# A minibinder for a bacterial PTS EIIB domain

The site on this bacterial PTS EIIB type-2 domain-containing protein mixes nonpolar side chains with hydroxyls, carboxylates and exposed backbone groups, spread over helices and loops. The chemical problem is to displace water from such a surface while compensating the polar groups that lose it.

Target sequence: MKKVNILVACGSGVATSTVAADEVKALCKENDIHFSLSKCSMVELPTQSQNADIVLTTNNFKGDLDVPVMSIMGFVTGINEAKLKKTLLEKLQEIQNA

Starting binder, 73 residues: KPEGFDAPRLERSARRVVRLGLKHKMPPEEIEEVLYQLALEVAGGDEELANSPVARAIRRRFFEEFLRRKAAQ

Computed backbone of the complex, before any changes:
Amino acid sequence: MKKVNILVACGSGVATSTVAADEVKALCKENDIHFSLSKCSMVELPTQSQNADIVLTTNNFKGDLDVPVMSIMGFVTGINEAKLKKTLLEKLQEIQNA
Amino acid sequence: KPEGFDAPRLERSARRVVRLGLKHKMPPEEIEEVLYQLALEVAGGDEELANSPVARAIRRRFFEEFLRRKAAQ
Repeated sequence: MKKVNILVACGSGVATSTVAADEVKALCKENDIHFSLSKCSMVELPTQSQNADIVLTTNNFKGDLDVPVMSIMGFVTGINEAKLKKTLLEKLQEIQNA
Repeated sequence: KPEGFDAPRLERSARRVVRLGLKHKMPPEEIEEVLYQLALEVAGGDEELANSPVARAIRRRFFEEFLRRKAAQ
């Protein structure tokens, strides 16, 4: 079973990304996802993503990466949070079982 | 949406944002940005609606509440 390397790119500020990252960790633990989680700045993202299985952002990132990218701002705002959890969990399970 | 701005939804979610902002000691500029993004999400991405008088009044009210509660800590 593969360990999922999660990278959280901090686009909206340190406190905002901490809140969002904590929700990702809770989701992983609740669903038995074996994971590591790291944070980086948007400037570091192109380099740091090379070691990640998925990139999660707290901003409107529009660039292309060689790994999946999705926004997790919904963990902070609460908007569409159920859909966010479902979509994120499905992707994490896909990666873990690859 | 055919309806106007969902002000009650914004108010409920803004209360959550203030609570989280206080717990995590968010600087004022971060909480202000999160309140805007929240209004935009409630507006379904419609920036004009997210900046409507109703939305701006709610965002200002909860931003001021955050500042008051932060100062009381």

All structures and binding effects described here are computed estimates, and only experiments could confirm them.

The binder faces the target with two helices and the loop between them. Each candidate makes one replacement in the baseline, the best design up to that point.

## The central side chains of the two helices

L38E puts a carboxylate in place of a leucine on binder helix 2, and the model finds the candidate about as likely to bind as the baseline. Leucine rests against target T77 and I79. Glutamate keeps only T77, while binder S13 gains a hydrogen bond to the T77 backbone. The loss and gain may offset each other, and the baseline stays unchanged.

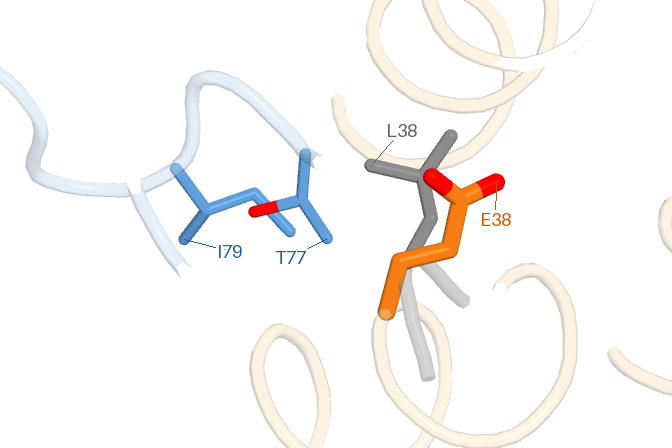
L38E beside target T77 and I79, with the old side chain in gray, the new one in orange and target residues in blue. In every panel, a dashed line is a polar contact in that particular model; a bond that most other predictions lack is treated as absent in the text.

E30Y, near the start of helix 2, makes binding far less likely by the model. The glutamate lies against target G13 and A15 and hydrogen bonds to the backbone of V14, A15 and T16, as well as to the T16 side chain. Backbone NH groups at the start of a helix are natural partners for an anion, a role that neutral, bulky tyrosine probably cannot fill. The candidate has no reliable predicted placement, so its contacts are unknown.

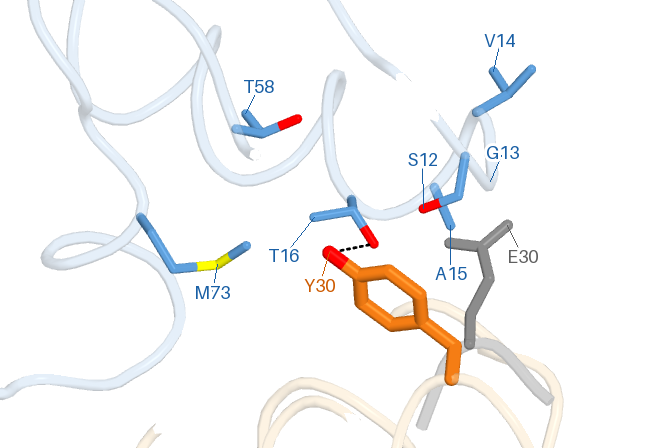
E30Y with the target stretch from S12 to T16, plus T58 and M73.

With R16T on helix 1, the binder is less likely to bind in the model. Arginine hydrogen bonds to the backbone of target F75, lies against G78 and forms a salt bridge with E81. Threonine lacks both the reach and the charge, a plausible cause, although the new complex is too uncertain for its contacts to be read. The arginine stays.

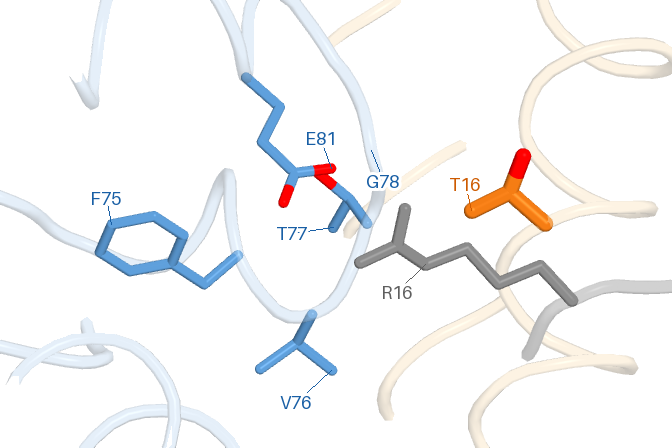
R16T near target F75, V76, T77, G78 and E81.

E41M exchanges an acid on helix 2 for methionine, and the model rates binding far more likely. Glutamate offers a hydrogen bond to target T77, whereas methionine settles against M73, T77 and I79. A flexible nonpolar chain seems to suit this largely hydrophobic patch, and it avoids the cost of stripping water from a charge. This candidate becomes the baseline.

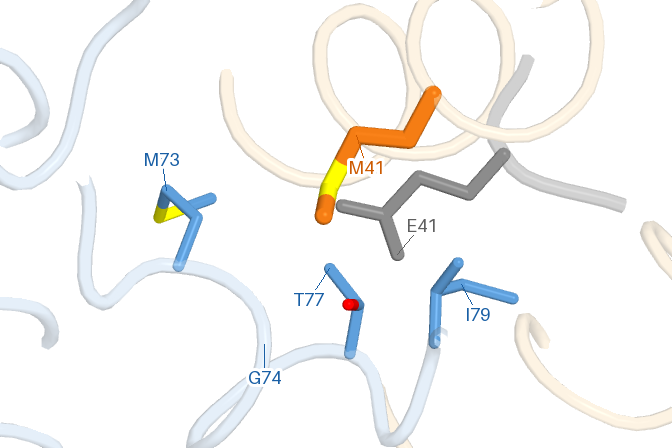
E41M with target M73, G74, T77 and I79.

L38A shortens the helix 2 leucine, giving a candidate that the model considers more likely to bind. Alanine keeps target T77 and gives up I79, while binder S13 gains a hydrogen bond to the T77 backbone and contact with I79. Binder R9 and V34 lose their packing against target I79 and M73, respectively. A smaller residue may let helix 1 sit better, though the S13 bond also appears with L38E, where there is no net benefit. L38A is carried forward.

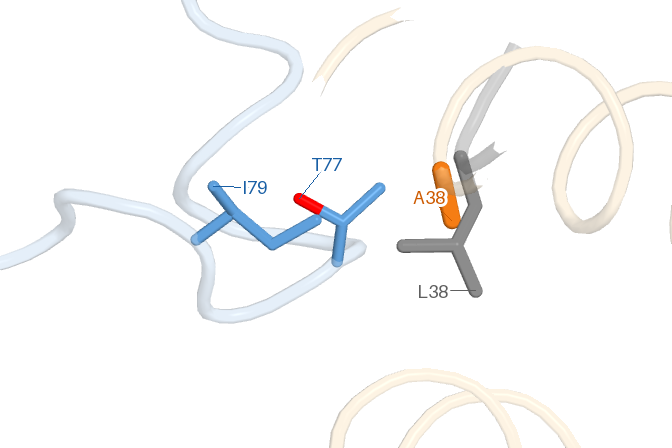
L38A next to target T77 and I79.

## The end of helix 1 and the connecting loop

H24Y, at the end of helix 1, raises the modelled likelihood of binding. Histidine touches only target V19. Tyrosine extends across T18, V19 and D22 and hydrogen bonds to D22, so the advantage plausibly comes from a larger ring whose hydroxyl can pair with a carboxylate. Y24 joins the baseline.

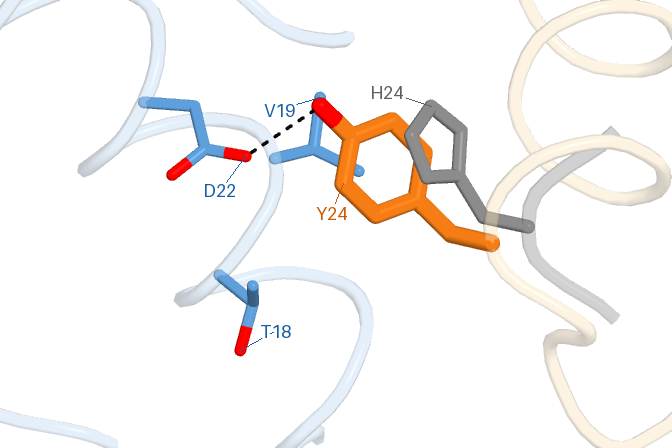
H24Y alongside target T18, V19 and D22.

In the binder loop, M26S leaves the candidate less likely to bind, by the model. Methionine covers target A15, T16 and V19, but serine only grazes A15. The short polar side chain presumably leaves this surface uncovered, and methionine is kept.

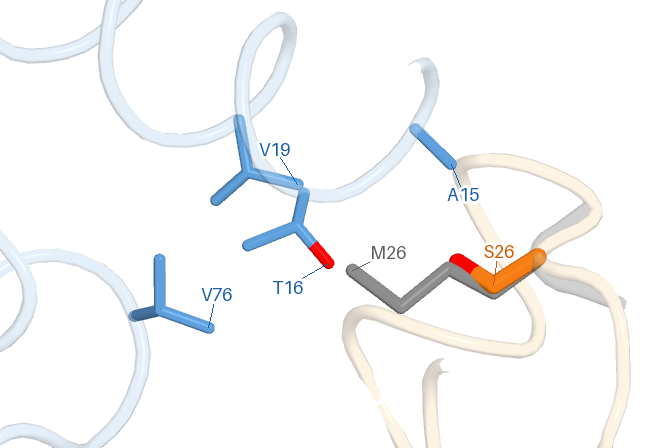
M26S with target A15, T16, V19 and V76.

M26R puts a long, charged residue at the same position, and predicted binding becomes far less likely. Of methionine's target partners, arginine retains only A15. Binder L20 loses target V76, and binder E30, despite new packing against T16, loses its G13 contact and its bond to the V14 backbone. The charge appears poorly suited to this patch and may unsettle the nearby glutamate. The baseline stands.

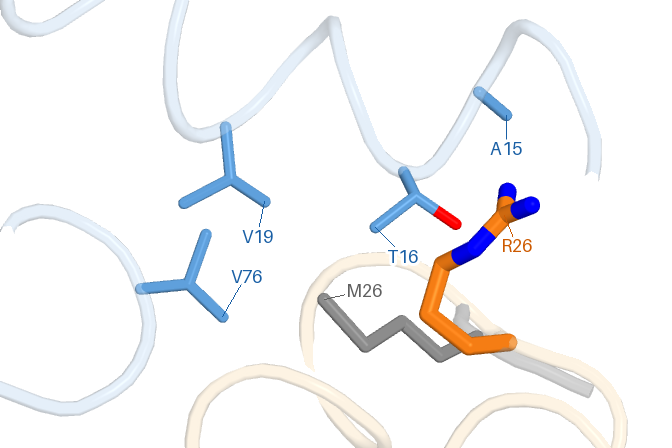
M26R with target A15, T16, V19 and V76.

L20A trims a side chain on helix 1 and leaves the computed chance of binding about level. Leucine touches target V19 and V76, while alanine reaches only V19, and binder R16 loses its bond to the V76 backbone. The contacts do not explain why these losses cost so little. The baseline retains leucine.

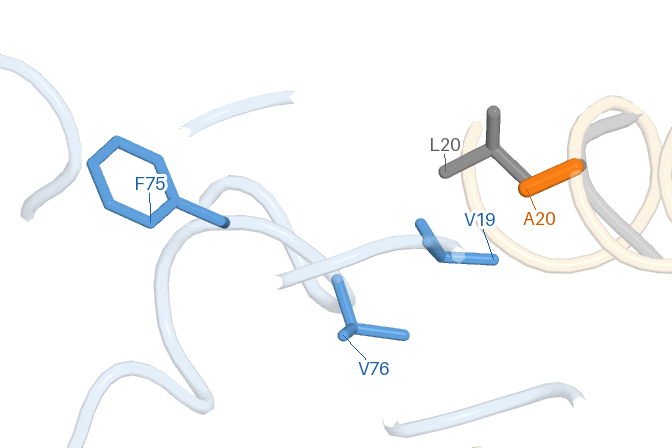
L20A near target V19, F75 and V76.

## The periphery of the binder

For P8D, early in helix 1, the model sees no appreciable change in the likelihood of binding. Neither proline nor aspartate makes a lasting contact with the target, so the new charge probably stays in water. The replacement is not adopted.

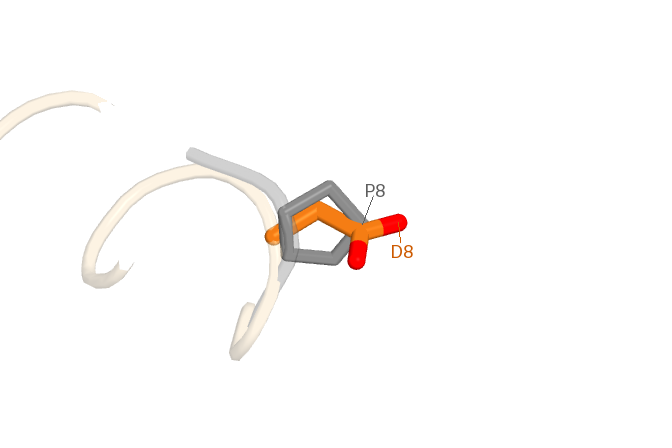
P8D on the binder, with no target residue close enough to be drawn.

Y36R on helix 2 is about as likely to bind as the baseline, according to the model. Neither side chain consistently meets the target, which may explain the tolerance. Binder V34 picks up contact with target M73 to no evident advantage, and tyrosine stays.

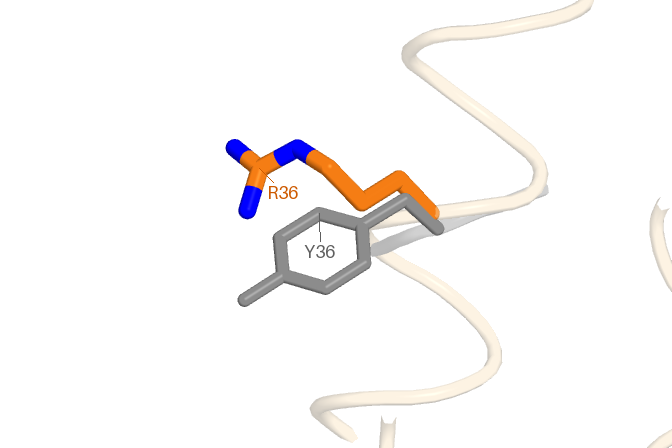
Y36R on the binder, with no target residue near enough to appear.

## The loop against the target helix

M26W brings a large aromatic group into the binder loop, and the model judges binding far less likely. Tryptophan keeps target A15, T16 and V19 and adds V76. However, binder Y24 loses its T18 contact and D22 hydrogen bond, and binder V34 loses target T16. The rigid ring seems to gain its place at its neighbors' expense, so the baseline keeps methionine.

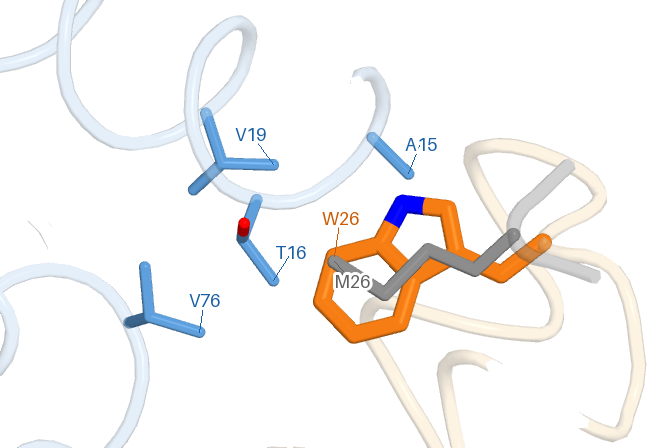
M26W with target A15, T16, V19 and V76.

## Around target T77, I79 and N80

S13T adds a methyl group on helix 1 and lowers the predicted likelihood of binding. Serine hydrogen bonds to the target T77 backbone and touches I79. Threonine touches both residues but lacks the bond, while binder M26 loses target V19 and binder V42 loses I79. The branch may be too bulky for this close approach, and serine is retained.

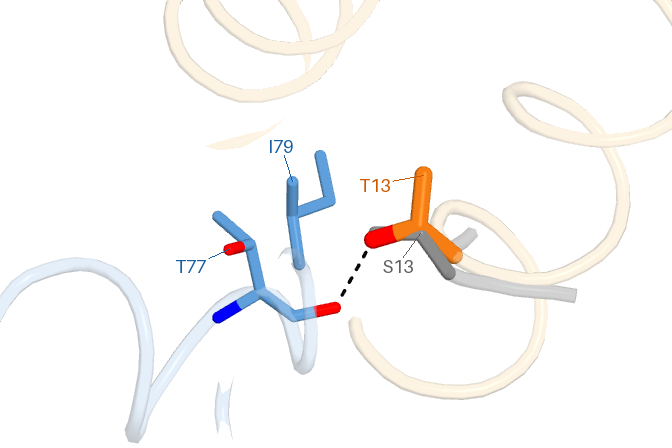
S13T beside target T77 and I79.

R9Y, also on helix 1, makes binding neither more nor less likely to any clear degree in the model. In the current baseline, arginine hydrogen bonds to target N80. Tyrosine bonds to the N80 backbone and leans on I79, apparently an even trade. Arginine stays.

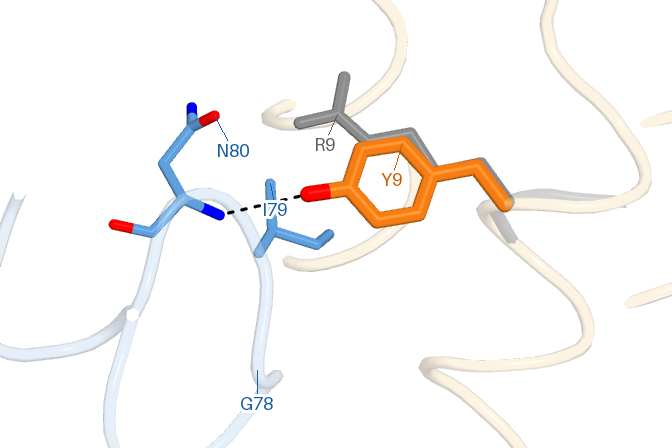
R9Y near target G78, I79 and N80.

With R9F, the modelled chance of binding is much the same as the baseline's. Phenylalanine gives up the hydrogen bond to target N80 and rests against I79. Polar and nonpolar contacts seem interchangeable here, and the replacement is not carried forward.

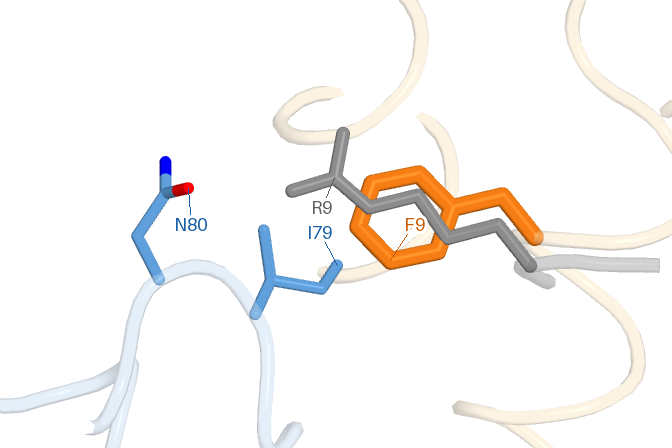
R9F near target I79 and N80.

M41F places a ring on helix 2, and by the model this candidate is less likely to bind. Methionine spans target M73, T77 and I79, whereas phenylalanine meets I79 and N80. Binder V34 and V42 also lose target T16 and I79, respectively. Hydrophobicity alone appears insufficient: the patch probably needs a chain that can bend to fit it. Methionine remains.

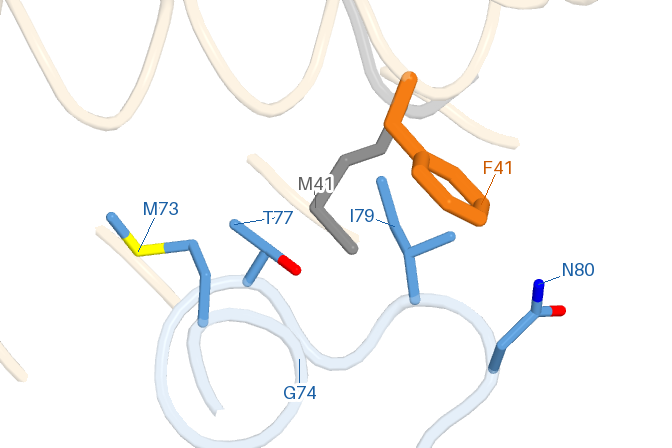
M41F with target M73, G74, T77, I79 and N80.

A38G removes a methyl group from helix 2, and the predicted likelihood of binding holds roughly steady. Alanine sits against target T77, while glycine only brushes T77 and I79. Binder R9 gains contact with I79, which may compensate. The baseline keeps alanine.

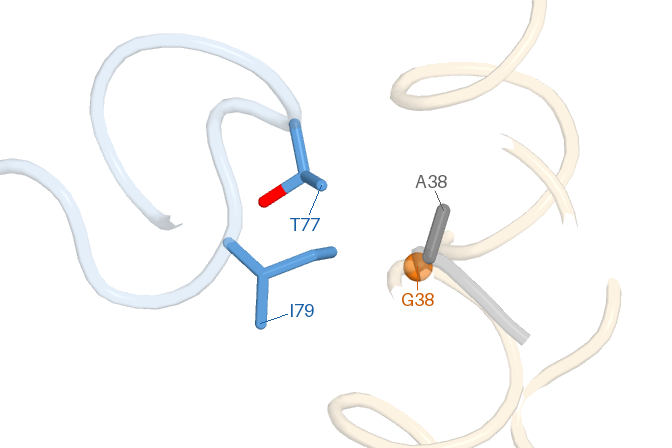
A38G beside target T77 and I79.

## The whole interface

The best design in the series combines E41M, L38A and H24Y. By the model it is far more likely to bind than the start, and its interface is predicted with confidence.

Final binder: KPEGFDAPRLERSARRVVRLGLKYKMPPEEIEEVLYQAALMVAGGDEELANSPVARAIRRRFFEEFLRRKAAQ

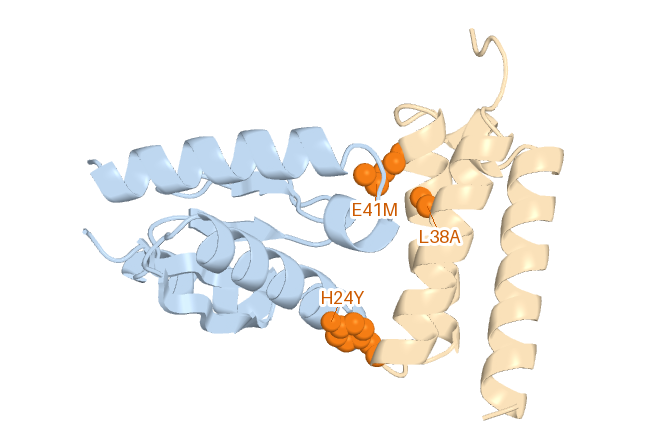
The final complex, with the target in pale blue, the binder in pale orange and side chains that differ from the start as orange spheres.

The predictions favor a binder that pairs polar side chains with the target's backbone. Binder E30 supplies a carboxylate to target V14, A15 and T16. Binder R16 reaches the backbone of target F75 and V76 along with the charge of E81, and binder S13 fits a small hydroxyl against the T77 backbone.

Around these anchors, the model prefers flexible nonpolar packing, with binder M41 over target M73, T77 and I79, and binder M26 over target A15, T16 and V19. It also favors a small residue at binder position 38 and a tyrosine at 24 that reaches target D22. Binder positions 8, 9, 20 and 36 tolerate the replacements tried.

On the binder, the predictions argue against tyrosine at 30, threonine at 13 or 16, serine at 26, and the charged or aromatic residues tried at either methionine. An added contact is not a sure gain, because it can come with the loss of neighboring hydrogen bonds.